# Mutating a nanobody against a Dietzia RelE/ParE toxin

The target is a RelE/ParE family toxin from a type II toxin-antitoxin system of Dietzia. The site is a largely helical surface that mixes nonpolar and charged side chains.

Target sequence: MATFRLSESARDDIASILWWSFEQFGDQARKRYEALIVAAIRDAASASDVPGLVERPELGDGVVSWHLSNSRGRSSGGRVGRPRHFLVCRFDGGVLVVGRVLHDAMDVGQHVDPAHDWD

The binder is a 125-residue nanobody that starts as: DVQLVESGGGLVQPGGSLRLSCAASGRTSSIFATGWFRQAPGKAREFVVAIVGVFIIRDAVSLEGRFTISRDNAKNTVYLQINSLRPEDTAVYYCASIVRTSNFRSYDEDNYNYWGQGTLVTVSS

Predicted starting complex, target first:
């Protein structure tokens, strides 16, 4: 059982991603992408010893990322063809903190605020 | 074309618990988000908590984790569990849903398209 926390910024990111999926492709697509996000958070929280976490020192000490594509086989919600997002995370006392969920075409340095995105 | 009905309110002693229900009917597959608000006598209506799918997207920090939202998709029902009730929790509790909006942030009640009529919770000494 993995423990995790979502920052307010990560919750906003998730809501925006799910709204876009819902608006563009309907409730079933939203459900599939939601299940993938859940699987990715679970995988990242459990992944201290598996490949998939990428160190991101340019984003801060201890910051790692987990691309949602790494979790496609473990999602309960059905197939998502080409996931385009990744988690920006760090561990705080053994708890995974998800600070952001960003699109992989974004300039990550312009979208992570180290002073505010971890709360 | 979405109807929301709250239930589960009532009179309760301090320290008690209640579970409020928000049953949705009509075009429920069009619901993106569900939230709870409350309005104490003489006060503005205030945000409590909101859920999108399985994610709690906002909760009011001042409630100290005493309020928990959950969802039963098979029943089209969202629940609000209120623990360790205090007299200041006395209010009419409303559920609300977002079906369509350009701004889905849960704090802003103007983004909620459908509202129930409310259920009264009274916490008396």
């Amino acid at each position: 059982m993995a423990t995790f926390r979502l920052s307010e910024s990560a919750r906003d990111d998730i809501a925006s991603i799910l709204w876009w999926s819902f608006e563009q492709f309907g409730d079933q697509a939203r459900k599939r992408y939601e299940a993938l996000i859940v699987a990715a958070i679970r995988d990242a929280a459990s992944a201290s010893d598996v490949p998939g976490l990428v160190e991101r020192p340019e984003l801060g000490d201890g910051v790692v990322s987990w691309h949602l594509s790494n979790s496609r086989g473990r999602s309960s919600g059905g197939r998502v063809g080409r996931p385009r997002h990744f988690l920006v995370c760090r561990f705080d006392g053994g708890v995974l903190v998800v600070g952001r969920v960003l699109h992989d075409a974004m300039d990550v340095g312009q979208h992570v605020d180290p002073a505010h995105d971890w709360d | 074309d979405v109807q929301l009905v709250e239930s589960g309110g009532g009179l309760v002693q301090p320290g008690g618990s209640l579970r409020l229900s928000c049953a949705a009917s009509g075009r429920t597959s069009s619901i993106f988000a569900t939230g709870w608000f409350r309005q104490a006598p003489g006060k503005a209506r205030e945000f409590v908590v909101a859920i999108v799918g399985v994610f709690i997207i906002r909760d009011a920090v001042s409630l100290e984790g005493r309020f928990t939202i959950s969802r039963d998709n098979a029943k089209n029902t969202v629940y609000l569990q209120i623990n360790s009730l205090r007299p200041e929790d006395t209010a009419v509790y409303y559920c609300a849903s977002i079906v369509r909006t350009s701004n889905f942030r849960s704090y802003d009640e103007d983004n909620y398209n459908y509202w129930g009529q409310g259920t009264l919770v009274t916490v008396s000494s």

Nothing here is measured: all structures and all effects on binding are a model's predictions. Each candidate carries mutations in the binder and is compared with the reference, the best design so far. Numbering runs sequentially along each chain and follows no antibody scheme.

## p.Ile57Leu

Binder Ile57, in CDR2, rests against target Ala15. How does p.Ile57Leu fare compared with the starting design?

It is predicted to fare about equally, so the reference stays. Leucine only grazes target Arg11 and Ala15, while binder Ile56 gains a backbone hydrogen bond to that arginine. The two changes may offset each other.

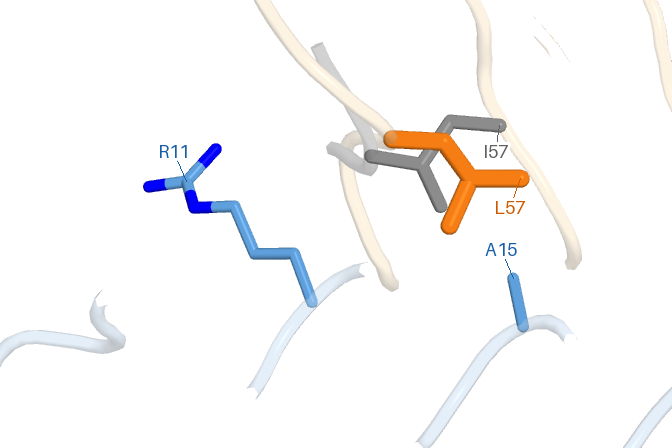
The p.Ile57Leu mutation beside target Arg11 and Ala15, with the old side chain gray, the new one orange and target residues blue. Throughout, dashed lines are the polar contacts of just the one model drawn; only those that persist from model to model count as bonds in the text.

## p.Phe32Ile

Binder Phe32, in CDR1, lies against target Leu18, Trp19 and Phe22. Does p.Phe32Ile gain or lose affinity?

It loses a great deal of predicted affinity, and the candidate cannot be placed reliably on the toxin. A shorter, branched side chain probably cannot reproduce the fit of a flat ring against this patch.

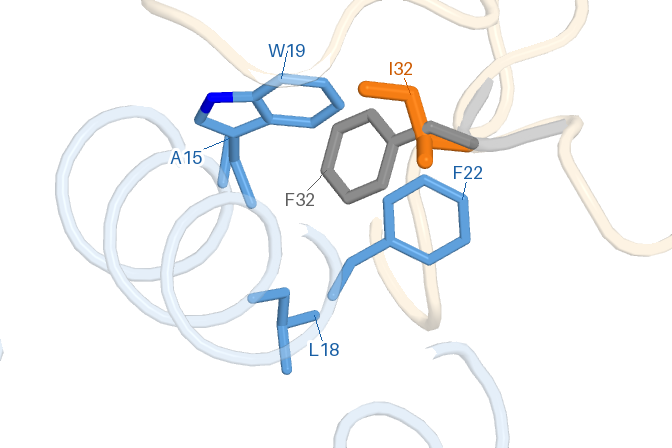
The p.Phe32Ile mutation overlaid on the reference pose, with target Leu18, Trp19 and Phe22.

## p.Val54His

Binder Val54, in CDR2, touches target Glu34 and makes a backbone hydrogen bond to it. Does p.Val54His give the toxin a stronger partner?

No, a much weaker one is predicted, with no dependable binding geometry. Histidine may be too bulky or too polar for the space valine fills.

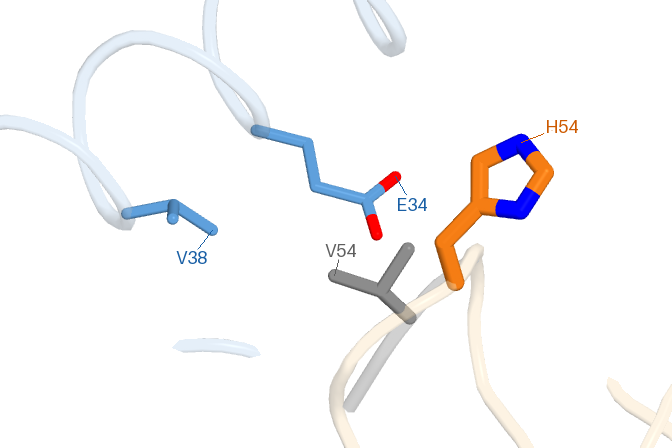
The p.Val54His mutation with target Glu34 and Val38.

## p.Ile56Val

Binder Ile56, in CDR2, just brushes target Arg11. Does p.Ile56Val make the binder less effective?

No, it is predicted to bind more effectively, and this candidate becomes the reference. Valine, one carbon smaller, brushes the same arginine, so the contacts do not explain the gain.

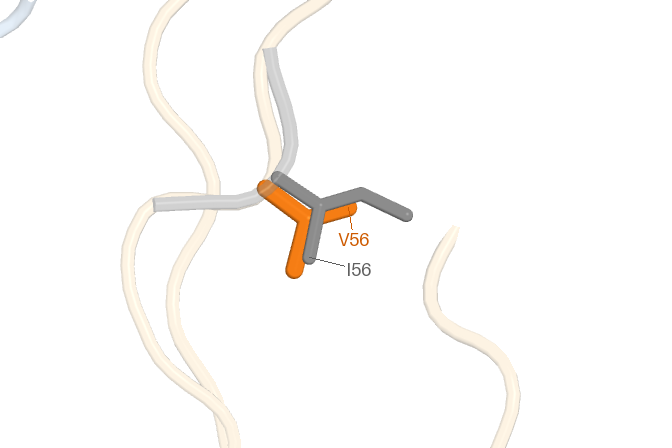
A close-up of p.Ile56Val, with no target residue near enough to draw.

## p.Ile57Leu + p.Ile98Val

Binder Ile57 leans on target Ala15, while Ile98, in CDR3, has no lasting contact with the toxin. How does p.Ile57Leu + p.Ile98Val fare?

It fares better in the model, and both mutations are carried forward. Leu57 settles against target Arg11 and Ala15, and binder Val56 gains a backbone hydrogen bond to the arginine. Binder Arg58 loses its contact with target Glu8 and its salt bridge to target Asp12, and Val98 stays off the interface.

The closer fit around target Arg11 may outweigh those losses. However, p.Ile57Leu alone is neutral in the starting design, so neither mutation can take sole credit.

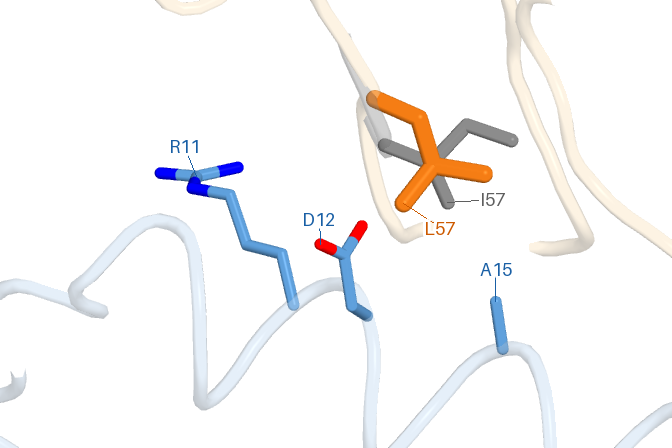
The p.Ile57Leu mutation with target Arg11, Asp12 and Ala15.

## p.Ser102Phe

Binder Ser102, in CDR3, skims target Trp19. Does p.Ser102Phe gain or lose affinity?

Neither: predicted affinity is about unchanged, and serine stays. Phenylalanine also only skims the tryptophan, suggesting that this position is poorly placed for ring stacking.

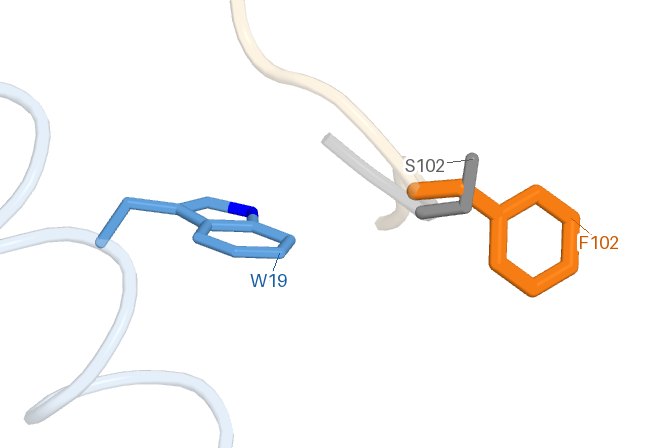
The p.Ser102Phe mutation beside target Trp19.

## p.Thr101Arg + p.Phe104His

In CDR3, Thr101 sits against target Trp19, and Phe104 against target Ala15 and Trp19. Does p.Thr101Arg + p.Phe104His make a stronger partner?

No, the model predicts an equivalent one, and the reference stands. Arg101 lies along target Ala15 and Trp19 and hydrogen-bonds to target Ser16, while His104 only grazes target Asp12 and Ser16. The long arginine may make up for the packing that phenylalanine supplied.

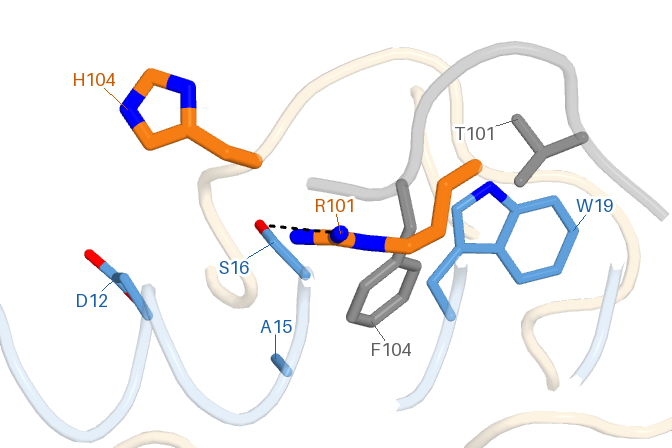
The p.Thr101Arg + p.Phe104His pair with target Asp12, Ala15, Ser16 and Trp19.

## p.Phe32Trp + p.Val56Thr

Binder Phe32 meets target Leu18, Trp19 and Phe22, and binder Val56 has a backbone hydrogen bond to target Arg11. Does p.Phe32Trp + p.Val56Thr render the binder less effective?

Yes, far less by prediction, and no trustworthy complex emerges. Tryptophan may be too large for the patch, though threonine's polar hydroxyl could also contribute.

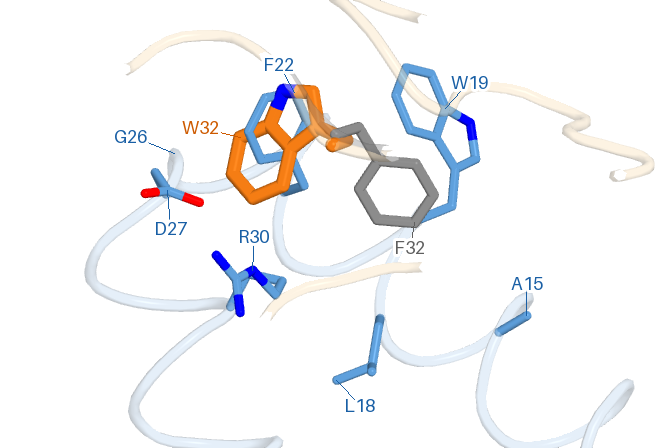
The p.Phe32Trp mutation overlaid on the reference pose, with target Leu18, Trp19, Phe22 and Arg30.

## p.Val54Arg + p.Arg100Leu

Binder Val54 rests on target Glu34, and Arg100, in CDR3, lightly touches target Trp19. How does p.Val54Arg + p.Arg100Leu compare with the reference?

It is predicted to fare far worse, with its placement uncertain. A nearby glutamate does not guarantee arginine a useful salt bridge. Like histidine, it may fit poorly at position 54, although the second mutation is not tested separately.

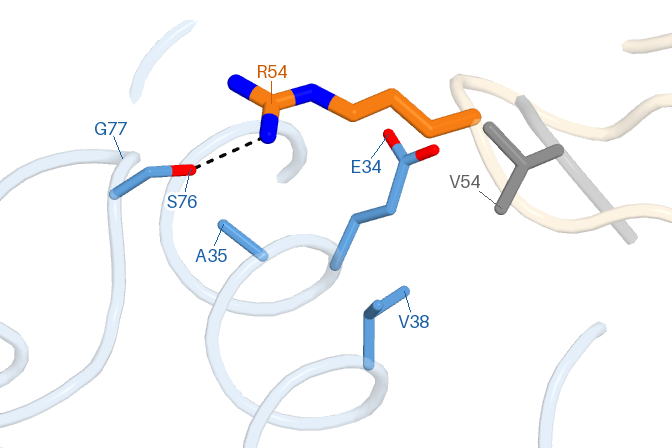
The p.Val54Arg mutation with target Glu34, Ala35 and Val38.

## p.Val52Ser

Binder Val52, in CDR2, contacts target Leu18. Is affinity gained or lost with p.Val52Ser?

Neither: computed affinity is about the same, and valine stays. Serine hydrogen-bonds to target Arg30 through both backbone and side chain, and binder Phe32 now reaches that arginine too. These contacts plausibly repay the lost nonpolar packing.

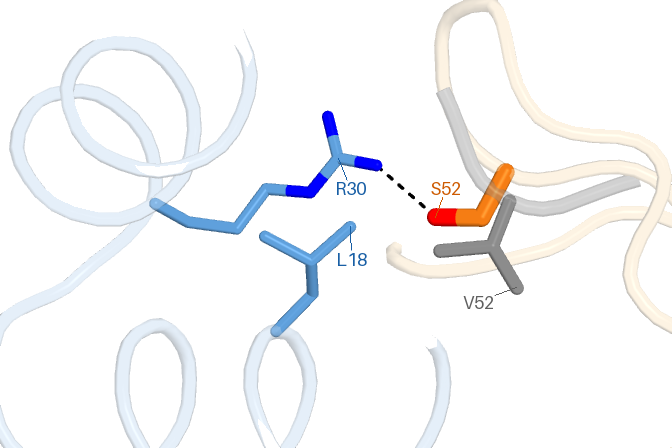
The p.Val52Ser mutation with target Leu18 and Arg30.

## p.Phe32Leu + p.Ser102Glu

Binder Phe32 covers target Leu18, Trp19 and Phe22, while binder Ser102 just reaches the tryptophan. Does p.Phe32Leu + p.Ser102Glu offer the toxin a stronger partner?

No, a far weaker one is expected, and the model finds no convincing arrangement. Leucine keeps the nonpolar character but lacks the ring, a likely cost, though the new negative charge may also matter.

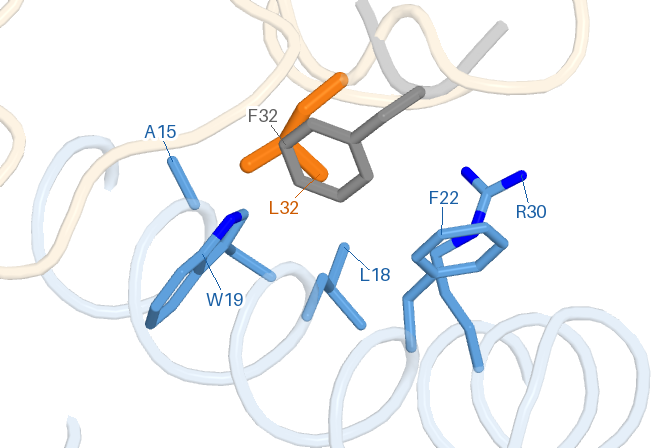
The p.Phe32Leu mutation with target Leu18, Trp19 and Phe22.

## p.Phe32Asn + p.Gly53Ala

Binder Phe32 sits on target Leu18, Trp19 and Phe22, and Gly53, in CDR2, grazes target Arg30 and Glu34. Does p.Phe32Asn + p.Gly53Ala make binding less effective?

Yes, predicted binding is much poorer, with no reliable contacts to inspect. Polar asparagine is an unlikely match for a nonpolar patch, and alanine may restrict the loop. The two effects cannot be separated.

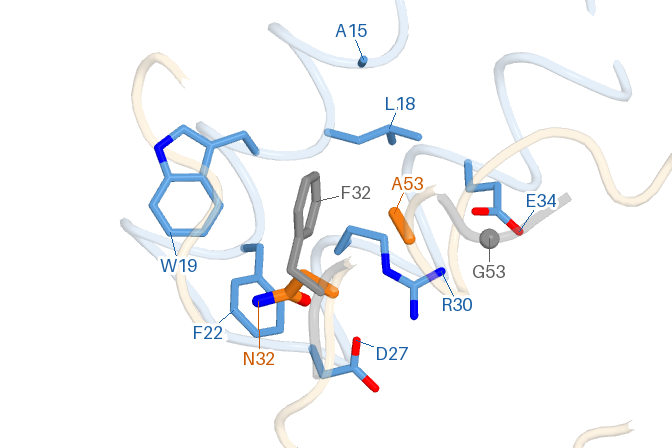
The p.Phe32Asn + p.Gly53Ala pair overlaid on the reference pose, with target Leu18, Trp19, Phe22, Arg30 and Glu34.

## p.Phe55Gly + p.Arg58Lys

In CDR2, Phe55 nestles among target Leu6, Ile14, Leu18, Glu34, Ile37 and Val38, while binder Arg58 brushes target Glu8. How does p.Phe55Gly + p.Arg58Lys fare?

It fares far worse in the model, which cannot settle on a complex. Lysine preserves the charge, whereas glycine removes an entire side chain, so an emptied nonpolar pocket is the likelier cause.

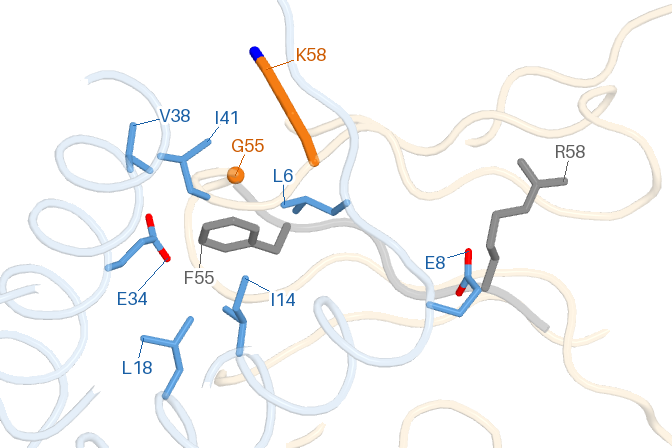
The p.Phe55Gly + p.Arg58Lys pair overlaid on the reference pose, with target Leu6, Glu8, Ile14, Leu18 and Val38.

## p.Gly53Leu + p.Thr101Asn

Binder Gly53 lightly touches target Arg30 and Glu34, and binder Thr101 leans on target Trp19. Does p.Gly53Leu + p.Thr101Asn gain or lose affinity?

Predicted affinity falls steeply, and the binding geometry is unresolved. Both candidates that replace Gly53 do badly, suggesting a need for glycine's small size or flexibility, but each carries another mutation.

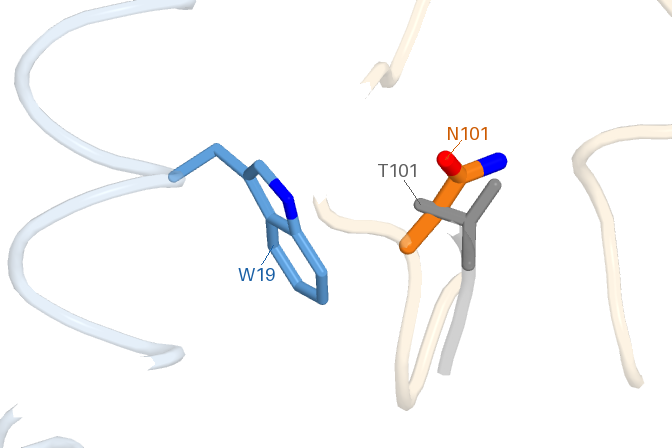
The p.Thr101Asn mutation overlaid on the reference pose, beside target Trp19.

## p.Ser106Ala + p.Asn111Ile

Neither Ser106 nor Asn111, both in CDR3, touches the toxin consistently. Does p.Ser106Ala + p.Asn111Ile produce a stronger partner?

Yes, a stronger one is predicted, and it becomes the reference. Neither new residue makes steady contact with the target. Binder Arg58 now lies near target Arg11, a normally unfavorable pairing of like charges. The contacts do not explain the gain, though an effect on loop shape is possible.

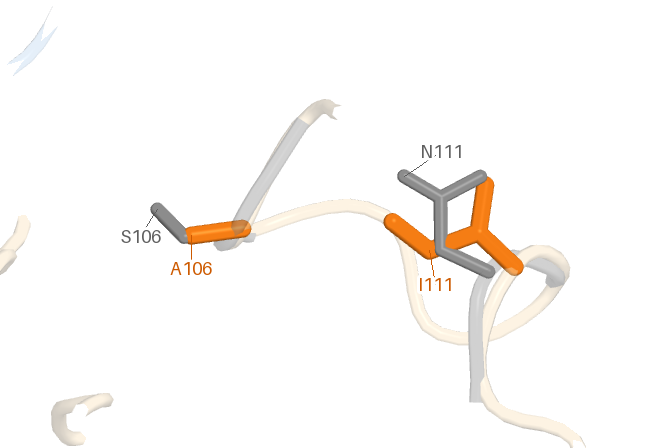
A close-up of p.Ser106Ala + p.Asn111Ile, with no target residue near enough to draw.

## p.Phe32Leu + p.Phe55Met

Binder Phe32 contacts target Leu18, Trp19 and Phe22, and binder Phe55 fills the pocket around target Ile14 and Ile37. Does p.Phe32Leu + p.Phe55Met leave the binder less effective?

Yes, far less in the prediction, with no credible placement. Both replacements are nonpolar, so shape or aromatic character probably matters at one or both positions.

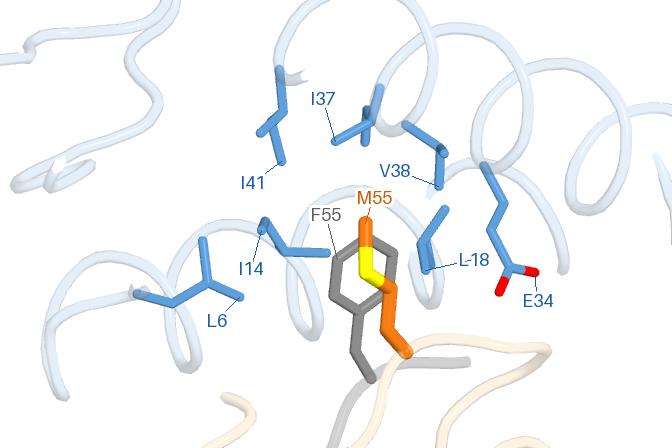
The p.Phe55Met mutation with target Leu6, Ile14, Leu18, Ile37 and Val38.

## p.Leu57Thr

Binder Leu57 lies against target Arg11 and Ala15. How does p.Leu57Thr fare against the reference?

It is predicted to fare worse, so leucine stays. Threonine only brushes target Arg11. Binder Phe55 gains contact with target Ile41, and binder Arg58 leaves the like charge, packing against target Glu8 and regaining its salt bridge to target Asp12. These gains apparently fail to replace leucine's packing.

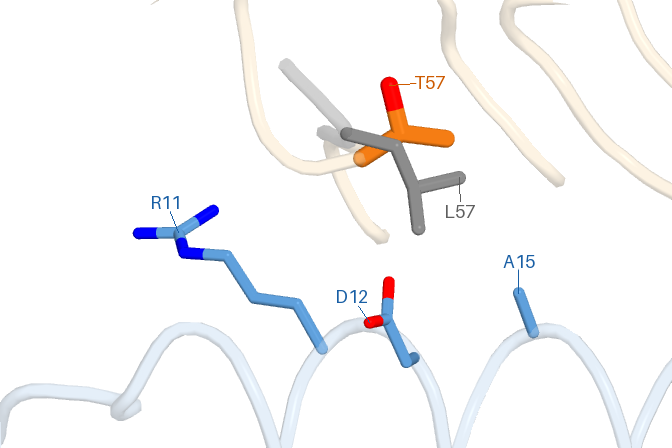
The p.Leu57Thr mutation with target Arg11, Asp12 and Ala15.

## p.Phe55Gln

Binder Phe55 is surrounded by target Leu6, Ile14, Leu18, Glu34, Ile37 and Val38. Does p.Phe55Gln gain or lose affinity?

It loses much of its predicted affinity and has no dependable pose. This single mutation isolates position 55, where a polar amide would probably give up water without finding enough hydrogen-bond partners.

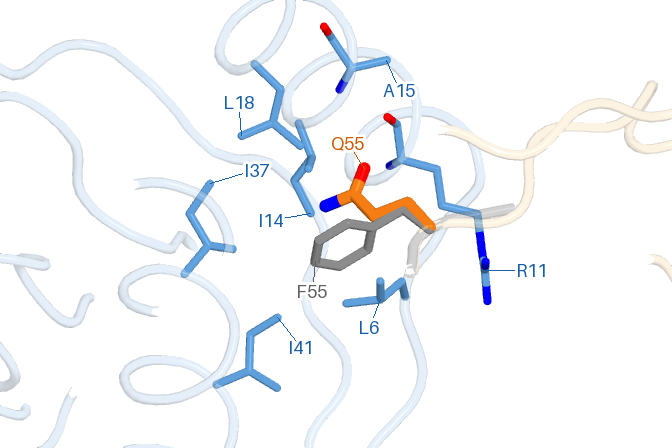
The p.Phe55Gln mutation overlaid on the reference pose, with target Leu6, Ile14, Leu18, Ile37 and Ile41.

## The resulting design

The best design overall carries p.Ile56Val + p.Ile57Leu + p.Ile98Val + p.Ser106Ala + p.Asn111Ile and is predicted to bind far better than the start.

Its sequence is: DVQLVESGGGLVQPGGSLRLSCAASGRTSSIFATGWFRQAPGKAREFVVAIVGVFVLRDAVSLEGRFTISRDNAKNTVYLQINSLRPEDTAVYYCASVVRTSNFRAYDEDIYNYWGQGTLVTVSS

Its complex is modelled with confidence. In it, binder Arg58 forms a salt bridge with target Glu8 while remaining near target Arg11, and framework Ala60 rests against the same glutamate.

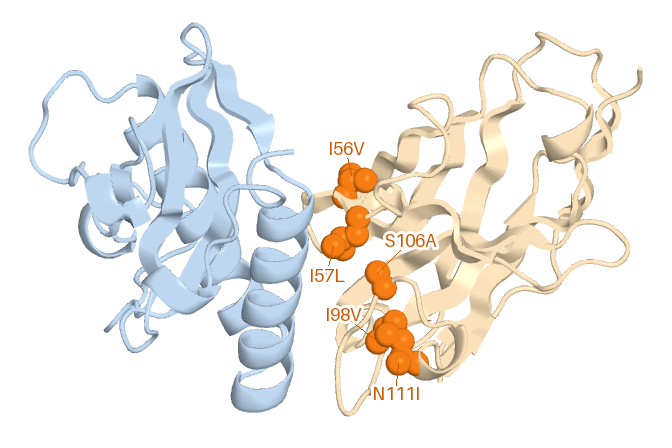
The whole final complex, with the target pale blue, the binder pale orange and side chains that differ from the start as orange spheres.

## What does this target want from a binder?

The predictions favor two phenylalanine anchors: Phe32 against target Leu18, Trp19 and Phe22, and Phe55 in the largely nonpolar pocket beside them. Every candidate replacing either does far worse, even with nonpolar substitutes.

Around these anchors, they favor compact Val54 against target Glu34, probably glycine at binder position 53, Val56 with its backbone hydrogen bond to target Arg11, and Leu57 across target Arg11 and Ala15. Binder Val98, Ala106 and Ile111 accompany predicted gains without steady target contact, and their individual roles are unknown.

Other binder positions look more tolerant. Val52 can trade packing for hydrogen bonds, position 102 accepts a ring, and Thr101 and Phe104, which cover target Trp19, can change together to arginine and histidine, all without predicted benefit.

The predictions argue against changing either anchor, putting bulky polar residues at position 54, or shortening Leu57 to threonine, even when a salt bridge appears in return.